The starting design is a nanobody (VHH) of 118 residues, lying against a helical stretch and a neighbouring strand of its target, a DUF4160 domain-containing protein from Hyphomicrobiales. All structures and binding effects described here are computed predictions, not measurements.

Target sequence: MPTIIVLGNVKIQIFGDDHAPPHFHIITPDGEALVRMADFRVLAGKVRGRDARRALQWASQHREDLIDAWRRYNSR

Starting nanobody: QVQLQESGGGLVQAGGSLRLSCAGSGRSFSTSIMAWFRQAPGKEREFVSSISKSGTSTVYRDSVKGRFTIARDNAANAVYLQMNSLKPEDTAVYYCAALDLYALRYYWGQGTQVTVSS

Modelled complex:
Amino acid sequence: MPTIIVLGNVKIQIFGDDHAPPHFHIITPDGEALVRMADFRVLAGKVRGRDARRALQWASQHREDLIDAWRRYNSR
Amino acid sequence: QVQLQESGGGLVQAGGSLRLSCAGSGRSFSTSIMAWFRQAPGKEREFVSSISKSGTSTVYRDSVKGRFTIARDNAANAVYLQMNSLKPEDTAVYYCAALDLYALRYYWGQGTQVTVSS
Repeated sequence: MPTIIVLGNVKIQIFGDDHAPPHFHIITPDGEALVRMADFRVLAGKVRGRDARRALQWASQHREDLIDAWRRYNSR
Repeated sequence: QVQLQESGGGLVQAGGSLRLSCAGSGRSFSTSIMAWFRQAPGKEREFVSSISKSGTSTVYRDSVKGRFTIARDNAANAVYLQMNSLKPEDTAVYYCAALDLYALRYYWGQGTQVTVSS
């Protein structure tokens, strides 16, 4: 699973799953969550705390680039 | 292959400024989110700032927001970090990184030392 970025103890990853809307994973020491790129809703799992907020903030500022990457990865 | 080379580090007194540069070769930065990370002795490498492919969106770690500015020049295949109001806590080796969104890989530079004396 490709890691897009590491922010402290938090990783953001993109999976090759053609059947889901554009999404990414947030991985923390305390858990992981699947987040929809369109509105940043948590679709599955749980994350909480400051590192999850940093990851979501980072992702929101790079949303266009992340969506583009997701589509390219999942069209291969 | 992307090769990244940082420059502009050095010794500066607290309150001073430095401008770091990162030049790339082998592959254009235009497909990458560009970032700066830093690592102080005995600590893990930490995120400092990132900038979108187009340069229109930026992110900063809280402790540097308002003091550091990231910029990119895709025509020059370069990224910069302007560091103002430097503090001793900013002392670290600073690394340029490219998140190549086509390859889904990180590429790292060799690092440049920044030392801020009180």

Residues are numbered sequentially along each chain, not by an antibody scheme. In CDR2, S50 hydrogen-bonds to target W58 and H62, while K53 forms a salt bridge with target D68. I33 in CDR1 and F47 in the framework also lean on target W58. CDR3 reaches from the target's strand at I4 and I5 across to helical R72 and Y73. Each mutant is made from, and compared with, the best design so far, called the parent.

The first mutant is V59->I + L101->N. In the parent, V59 of CDR2 rests on target W58 and Q61, and L101 of CDR3 on target D65 and A69. The mutant is predicted to bind far worse, with no reliable placement on the target. Crowding at 59 or lost nonpolar contact at 101 could be responsible.

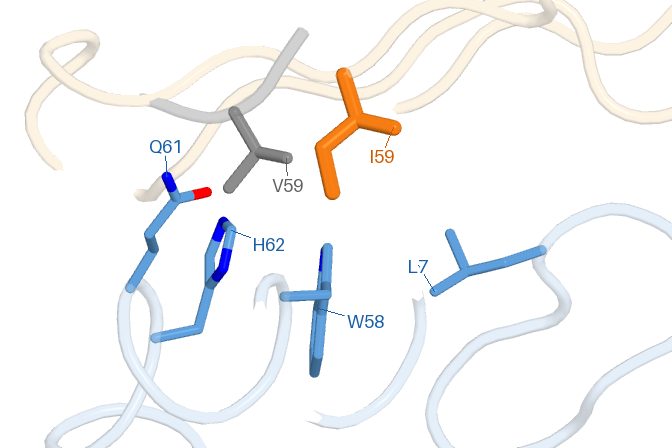
V59->I beside target L7, W58, Q61 and H62, with the old side chain gray, the new one orange and target residues blue. In every panel, a dashed line is a polar contact in that particular model; the text follows the consensus of the predictions, so the two can differ.

L99->D + Y106->W alters CDR3 where it meets the strand: L99 touches target I4, and Y106 touches I4 and I5. Predicted affinity decreases sharply, and the binding mode becomes uncertain. A charge beside a hydrophobic residue is probably costly, though the larger ring may also fit poorly.

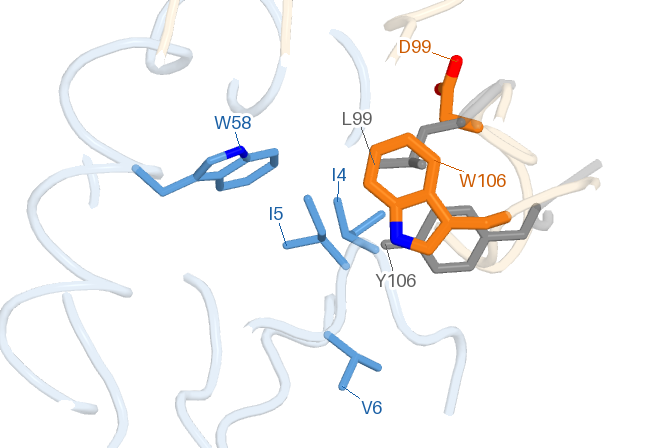
L99->D + Y106->W, superimposed on the parent's pose, with target I4, I5, V6 and W58.

In I33->M + S57->Y, the isoleucine being replaced sits against target W58, H62 and D65, and the CDR2 serine hydrogen-bonds to the backbone of target Q61. The modelled interface deteriorates greatly, leaving no dependable pose. Both new side chains are longer and may not fit so close to the helix.

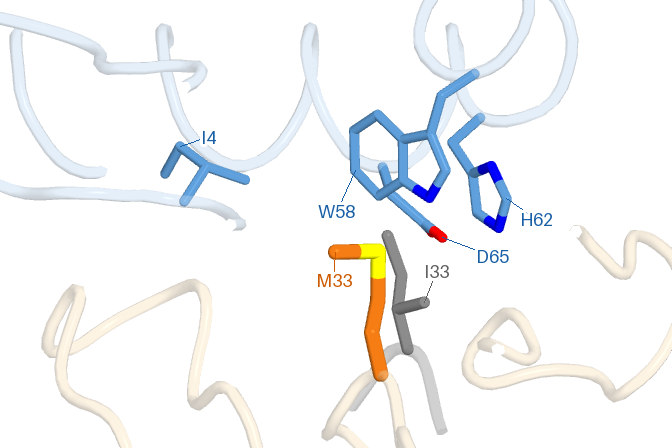
I33->M with target I4, W58, H62 and D65.

I33->V + Y102->K shortens the same isoleucine and replaces the CDR3 ring that lies on target R72. This mutant is predicted to bind worse, and its position is unresolved. Valine may underfill the site, while lysine would bring a positive charge up to the arginine.

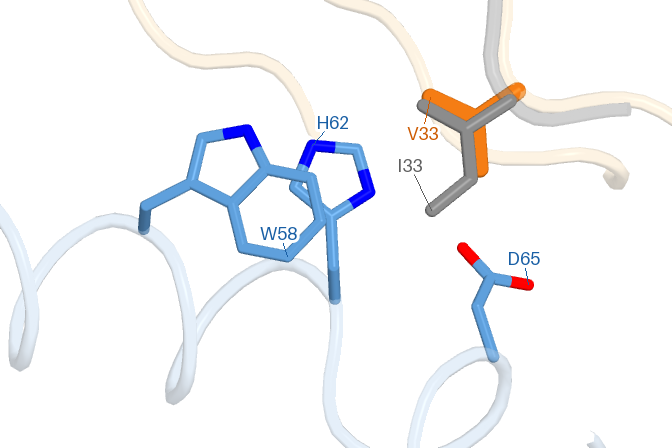
I33->V with target W58, H62 and D65.

I51->V + L104->I changes a CDR2 residue that only grazes target H62 and a CDR3 residue that covers target P2 and Y73. Predicted affinity is essentially unchanged, and the parent is retained. Both replacements keep their predecessors' contacts, suggesting that these positions tolerate similar aliphatic shapes.

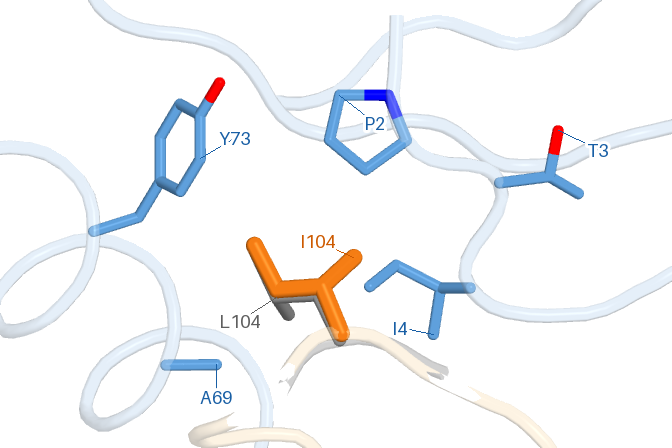
L104->I with target P2, T3, I4, A69 and Y73.

K53->P + V59->T involves the lysine that pairs with target D68 and holds D65 through packing and a backbone hydrogen bond, along with the valine on target W58 and Q61. The prediction is for much worse binding, without a settled pose. Proline has neither a charge nor a backbone NH, and threonine puts a hydroxyl into a nonpolar contact; either could do harm.

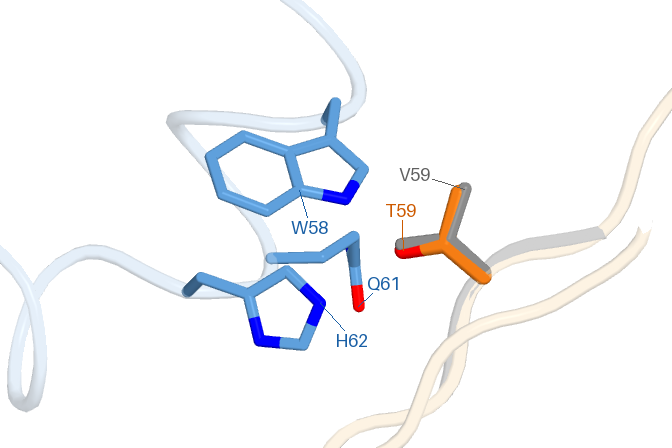
V59->T, superimposed on the parent's pose, with target W58, Q61 and H62.

L99->R + L101->I exchanges the leucine on target I4 and the leucine on target D65 and A69. The modelled interface deteriorates severely and cannot be located with confidence. A long, charged arginine seems ill suited to the surface at I4, although its effect cannot be separated from that of the isoleucine.

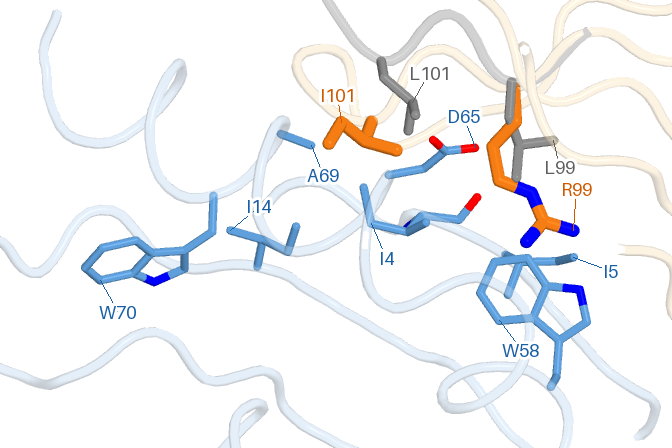
L99->R + L101->I, superimposed on the parent's pose, with target residues including I4, W58, D65 and A69.

S52->D + K53->S changes a CDR2 serine that brushes target H62 and D65, together with the lysine paired to target D68. Predicted affinity decreases, and no trustworthy pose emerges. The loop loses a positive charge and gains a negative one opposite an acidic surface, which plausibly explains the decline.

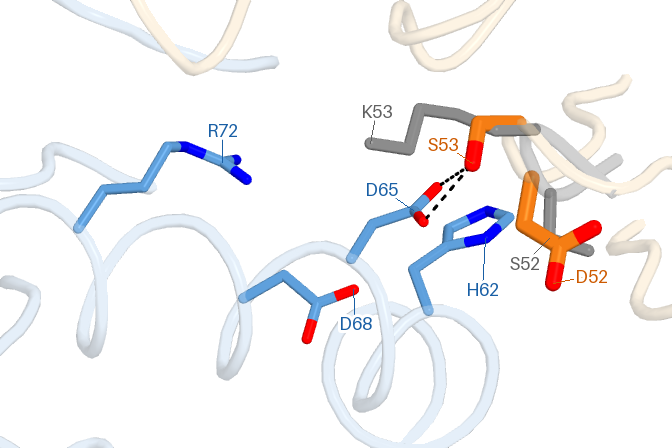
S52->D + K53->S with target H62, D65, D68 and R72.

I51->V + L99->S combines the marginal contact at target H62 with a change to the leucine on target I4. The mutant is predicted to bind far better and becomes the parent. V51 remains peripheral, whereas S99 hydrogen-bonds to the backbone of target I4. Since I51->V appeared earlier in a neutral mutant, the serine is the likelier cause. A small, uncharged hydroxyl can apparently reach a backbone group that leucine's side chain cannot bond to.

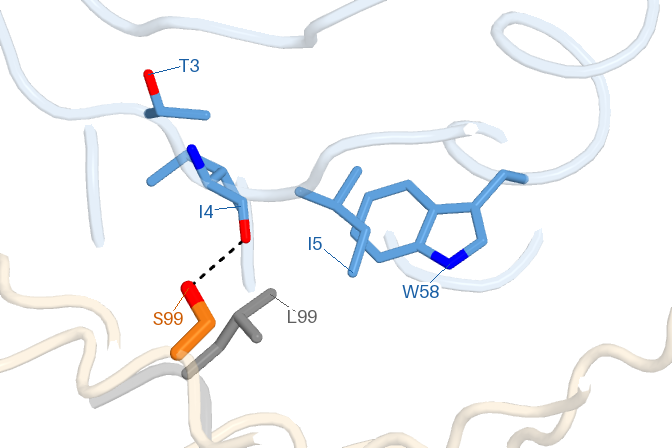
L99->S with target T3, I4, I5 and W58.

On this parent, S57->R + L101->W replaces the serine bonded to the target Q61 backbone and a leucine that now touches target I4 as well as D65 and A69. Predicted affinity decreases steeply, and the pose is no longer well defined. As with the earlier tyrosine, a large residue at 57 may obstruct the helix, though tryptophan could contribute.

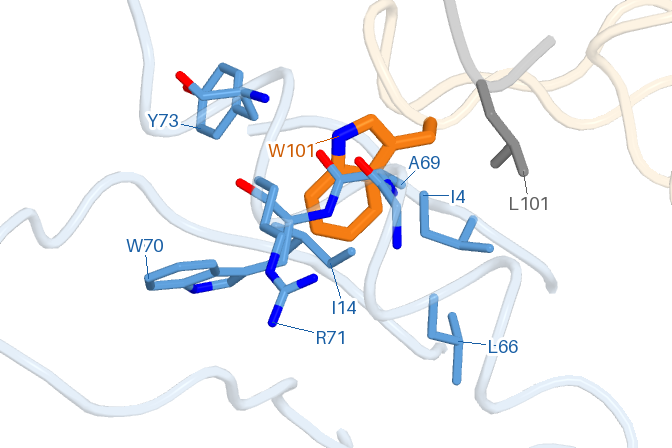
L101->W, superimposed on the parent's pose, with target residues including I4, D68, A69 and Y73.

Y102->W + L104->Q changes the ring on target R72 and the leucine on target P2 and Y73. The modelled interface is about as good as before, so the parent stays. W102 still lies on the arginine, as a flat aromatic ring readily can. Q104 keeps target Y73 but loses P2, while binder L101 gains a backbone hydrogen bond to Y73, so small gains and losses may cancel.

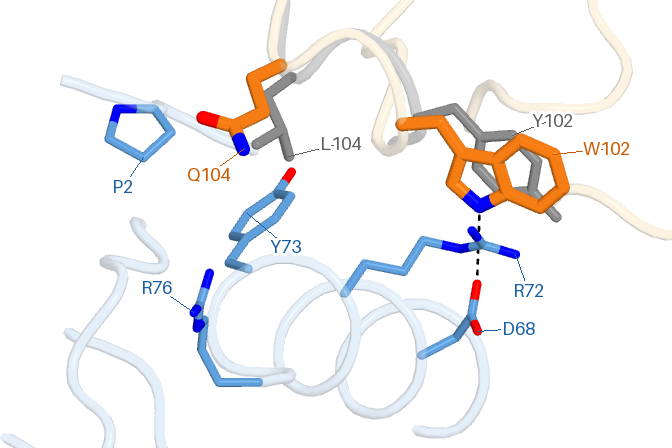
Y102->W + L104->Q with target P2, D68, R72, Y73 and R76.

I33->N + T58->Y alters the isoleucine on target W58, H62 and D65, and a CDR2 threonine that skims target Q61. The mutant is predicted to bind much worse and has no convincing pose. Asparagine would be a poor substitute for hydrophobic packing on tryptophan, but the added bulk at 58 remains another possible cause.

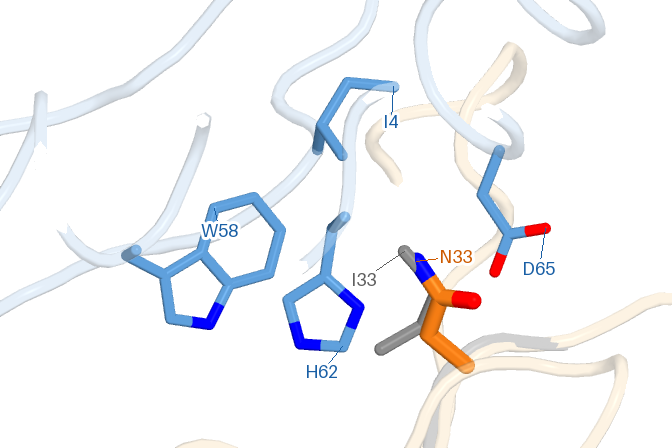
I33->N, superimposed on the parent's pose, with target I4, W58, H62 and D65.

L101->A + Y102->R changes adjacent CDR3 residues, the first touching target I4, D65 and A69 and the second target R72. A large deterioration of the modelled interface follows, with the placement left in doubt. Alanine offers little surface, and arginine, like the earlier lysine, would face a charge of its own sign.

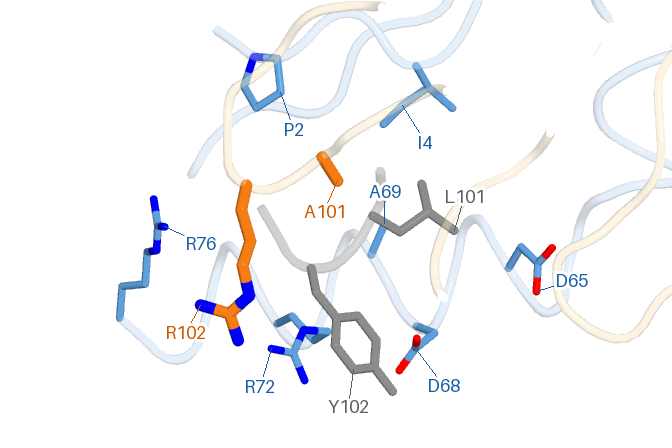
L101->A + Y102->R, superimposed on the parent's pose, with target residues including I4, D65, A69 and R72.

S50->N + S57->R replaces two hydrogen-bonding serines, one engaging target W58 and H62 and the other the target Q61 backbone. Predicted affinity decreases greatly, and no pose can be trusted. Asparagine may be too long to reproduce the bonds of S50, but R57 also appeared in another unfavourable mutant and could suffice alone.

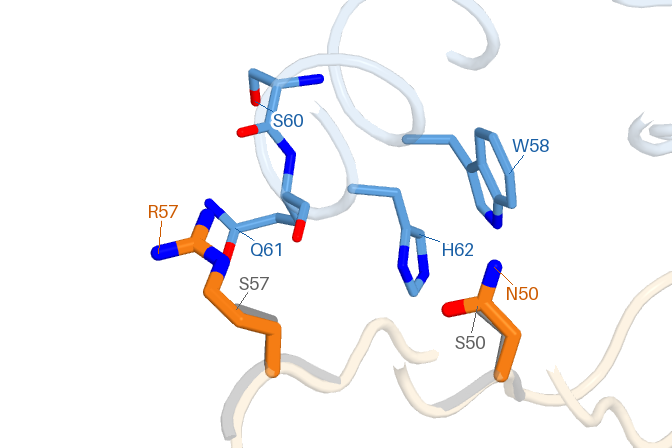
S50->N + S57->R, superimposed on the parent's pose, with target W58, S60, Q61 and H62.

S50->D + K53->D puts aspartates in place of the serine bonded to target W58 and H62 and the lysine engaging target D65 and D68. Binding is predicted to be far worse, with the arrangement of the complex uncertain. D53 would turn attraction into repulsion, and D50 may bury a charge.

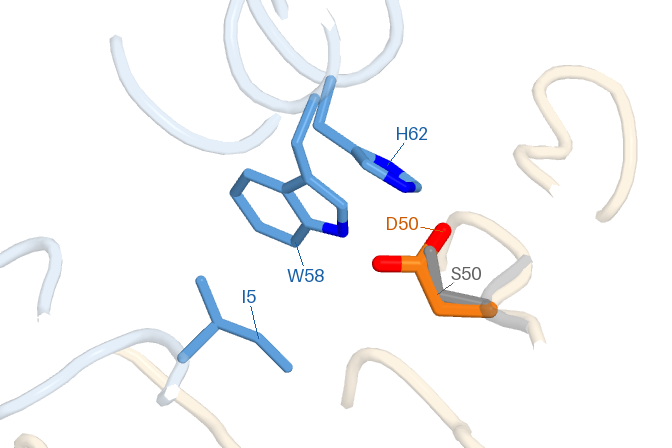
S50->D, superimposed on the parent's pose, with target I5, W58 and H62.

S57->G + L101->Y removes the side chain of the serine bonded to target Q61 and enlarges the leucine on target I4, D65 and A69. The modelled interface improves, and both mutations are carried forward. Y101 keeps those contacts, adds target D68, and hydrogen-bonds to D65 and, through its backbone, to Y73. G57 only brushes target Q61 and H62, but binder S52, S54 and T56 now hydrogen-bond to target E64. Meanwhile, binder I33 loses its packing on target H62, F37 on I5, and F47 on W58. Glycine may let CDR2 settle differently, although neither mutation can be credited alone.

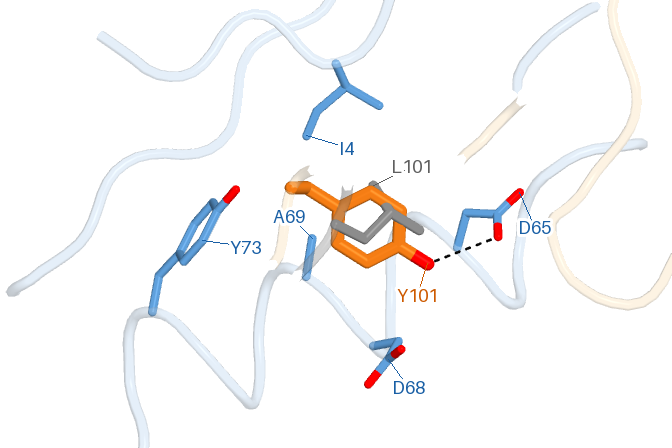
L101->Y with target I4, D65, D68, A69 and Y73.

I33->V + V59->I shifts bulk between two residues on target W58, of which I33 also touches D65 and V59 touches Q61. The mutant is predicted to bind far worse than its parent and lacks a credible pose. Although both changes are conservative, each has appeared in an earlier unfavourable mutant, suggesting that packing around W58 depends on exact shape.

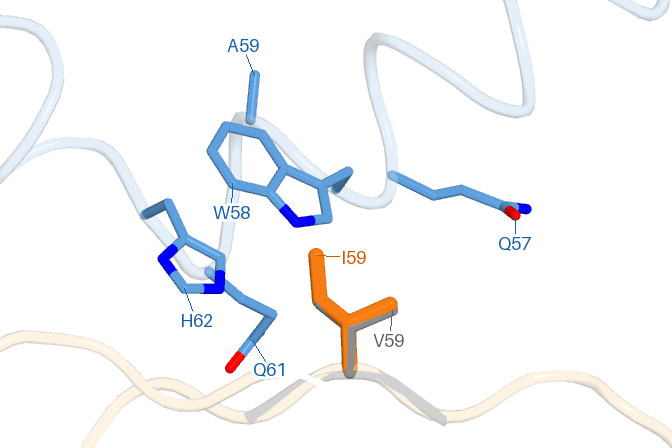
V59->I, superimposed on the parent's pose, with target Q57, W58, A59, Q61 and H62.

S99->L + Y106->L replaces the serine bonded to the target I4 backbone and a tyrosine that now only skirts target T3 to V6. Predicted affinity decreases substantially. L99 packs on target I4 without the hydrogen bond, and L106 packs on I5. The lost contacts of binder I33, F37 and F47 return, but the CDR2 bonds to target E64 disappear. The result supports the value of serine at 99, with the caveat that 106 changes too.

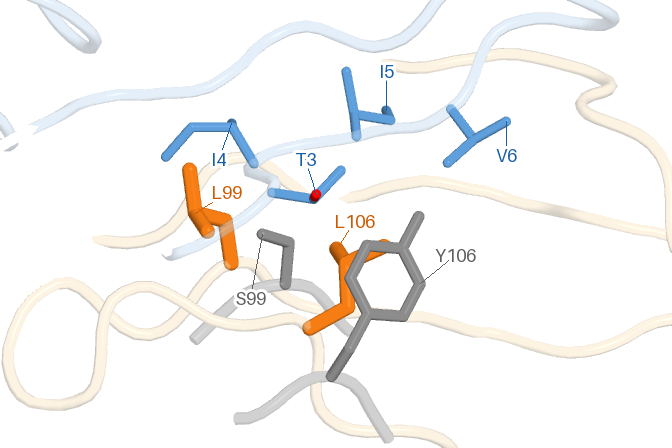
S99->L + Y106->L with target T3, I4, I5 and V6.

S54->Y + Y101->T changes a serine bonded to target E64 and the tyrosine touching target I4, D65, D68, A69 and Y73. The modelled interface improves, making this mutant the parent. Y54 packs on target E64 and hydrogen-bonds to D68, T101 retains D65 and A69, and binder L104 extends onto target A69 and R72. Binder S52 and T56 lose their bonds to target E64, and Y102 loses one to D68. The new ring and broader L104 packing may outweigh these losses, but the contacts do not reveal which mutation matters more.

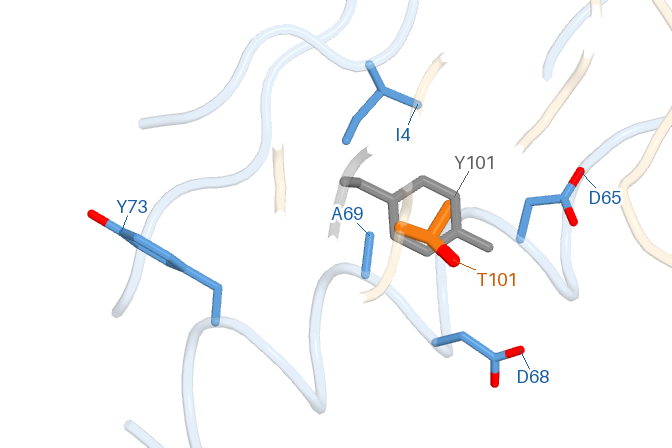
Y101->T with target I4, D65, D68, A69 and Y73.

The best design overall carries I51->V + S54->Y + S57->G + L99->S + L101->T. It has a confidently modelled interface and is predicted to bind far better than the starting nanobody.

Final sequence: QVQLQESGGGLVQAGGSLRLSCAGSGRSFSTSIMAWFRQAPGKEREFVSSVSKYGTGTVYRDSVKGRFTIARDNAANAVYLQMNSLKPEDTAVYYCAASDTYALRYYWGQGTQVTVSS

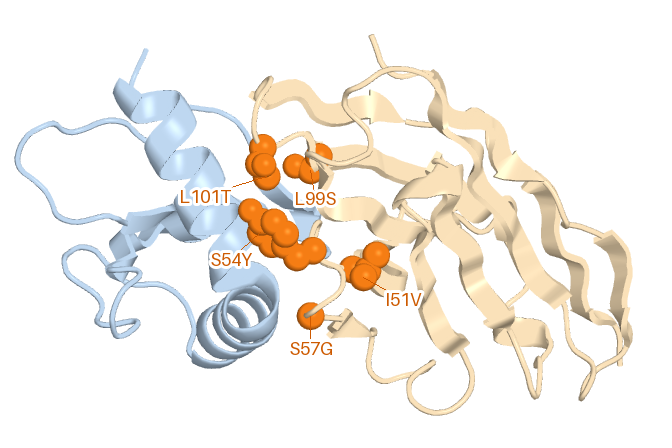
The whole final complex, with the target pale blue, the binder pale orange and side chains that differ from the start as orange spheres.

The predictions favour a closely fitted hydrophobic surface around target W58, I5 and L7, supplied by binder I33, F37, F47 and V59, with S50 hydrogen-bonding to target W58 and H62. At the strand, they favour serine at binder position 99 to engage the I4 backbone. Opposite the target's acidic E64, D65 and D68, they favour lysine at 53 and accommodate tyrosine at 54 and glycine at 57. Target R72 is best met by an aromatic residue at 102. Positions 101 and 104 are more adaptable: leucine, tyrosine and threonine all appear at 101 in leading designs, and 104 accepts leucine, isoleucine or glutamine against target Y73.

Because mutations come in pairs, the warnings are inferences. The predictions disfavour reshaping binder residues 33, 50 or 59, adding bulk at 57, placing a charge at 99, introducing acidic residues at 52 or 53, and setting a positive charge at 102 against target R72.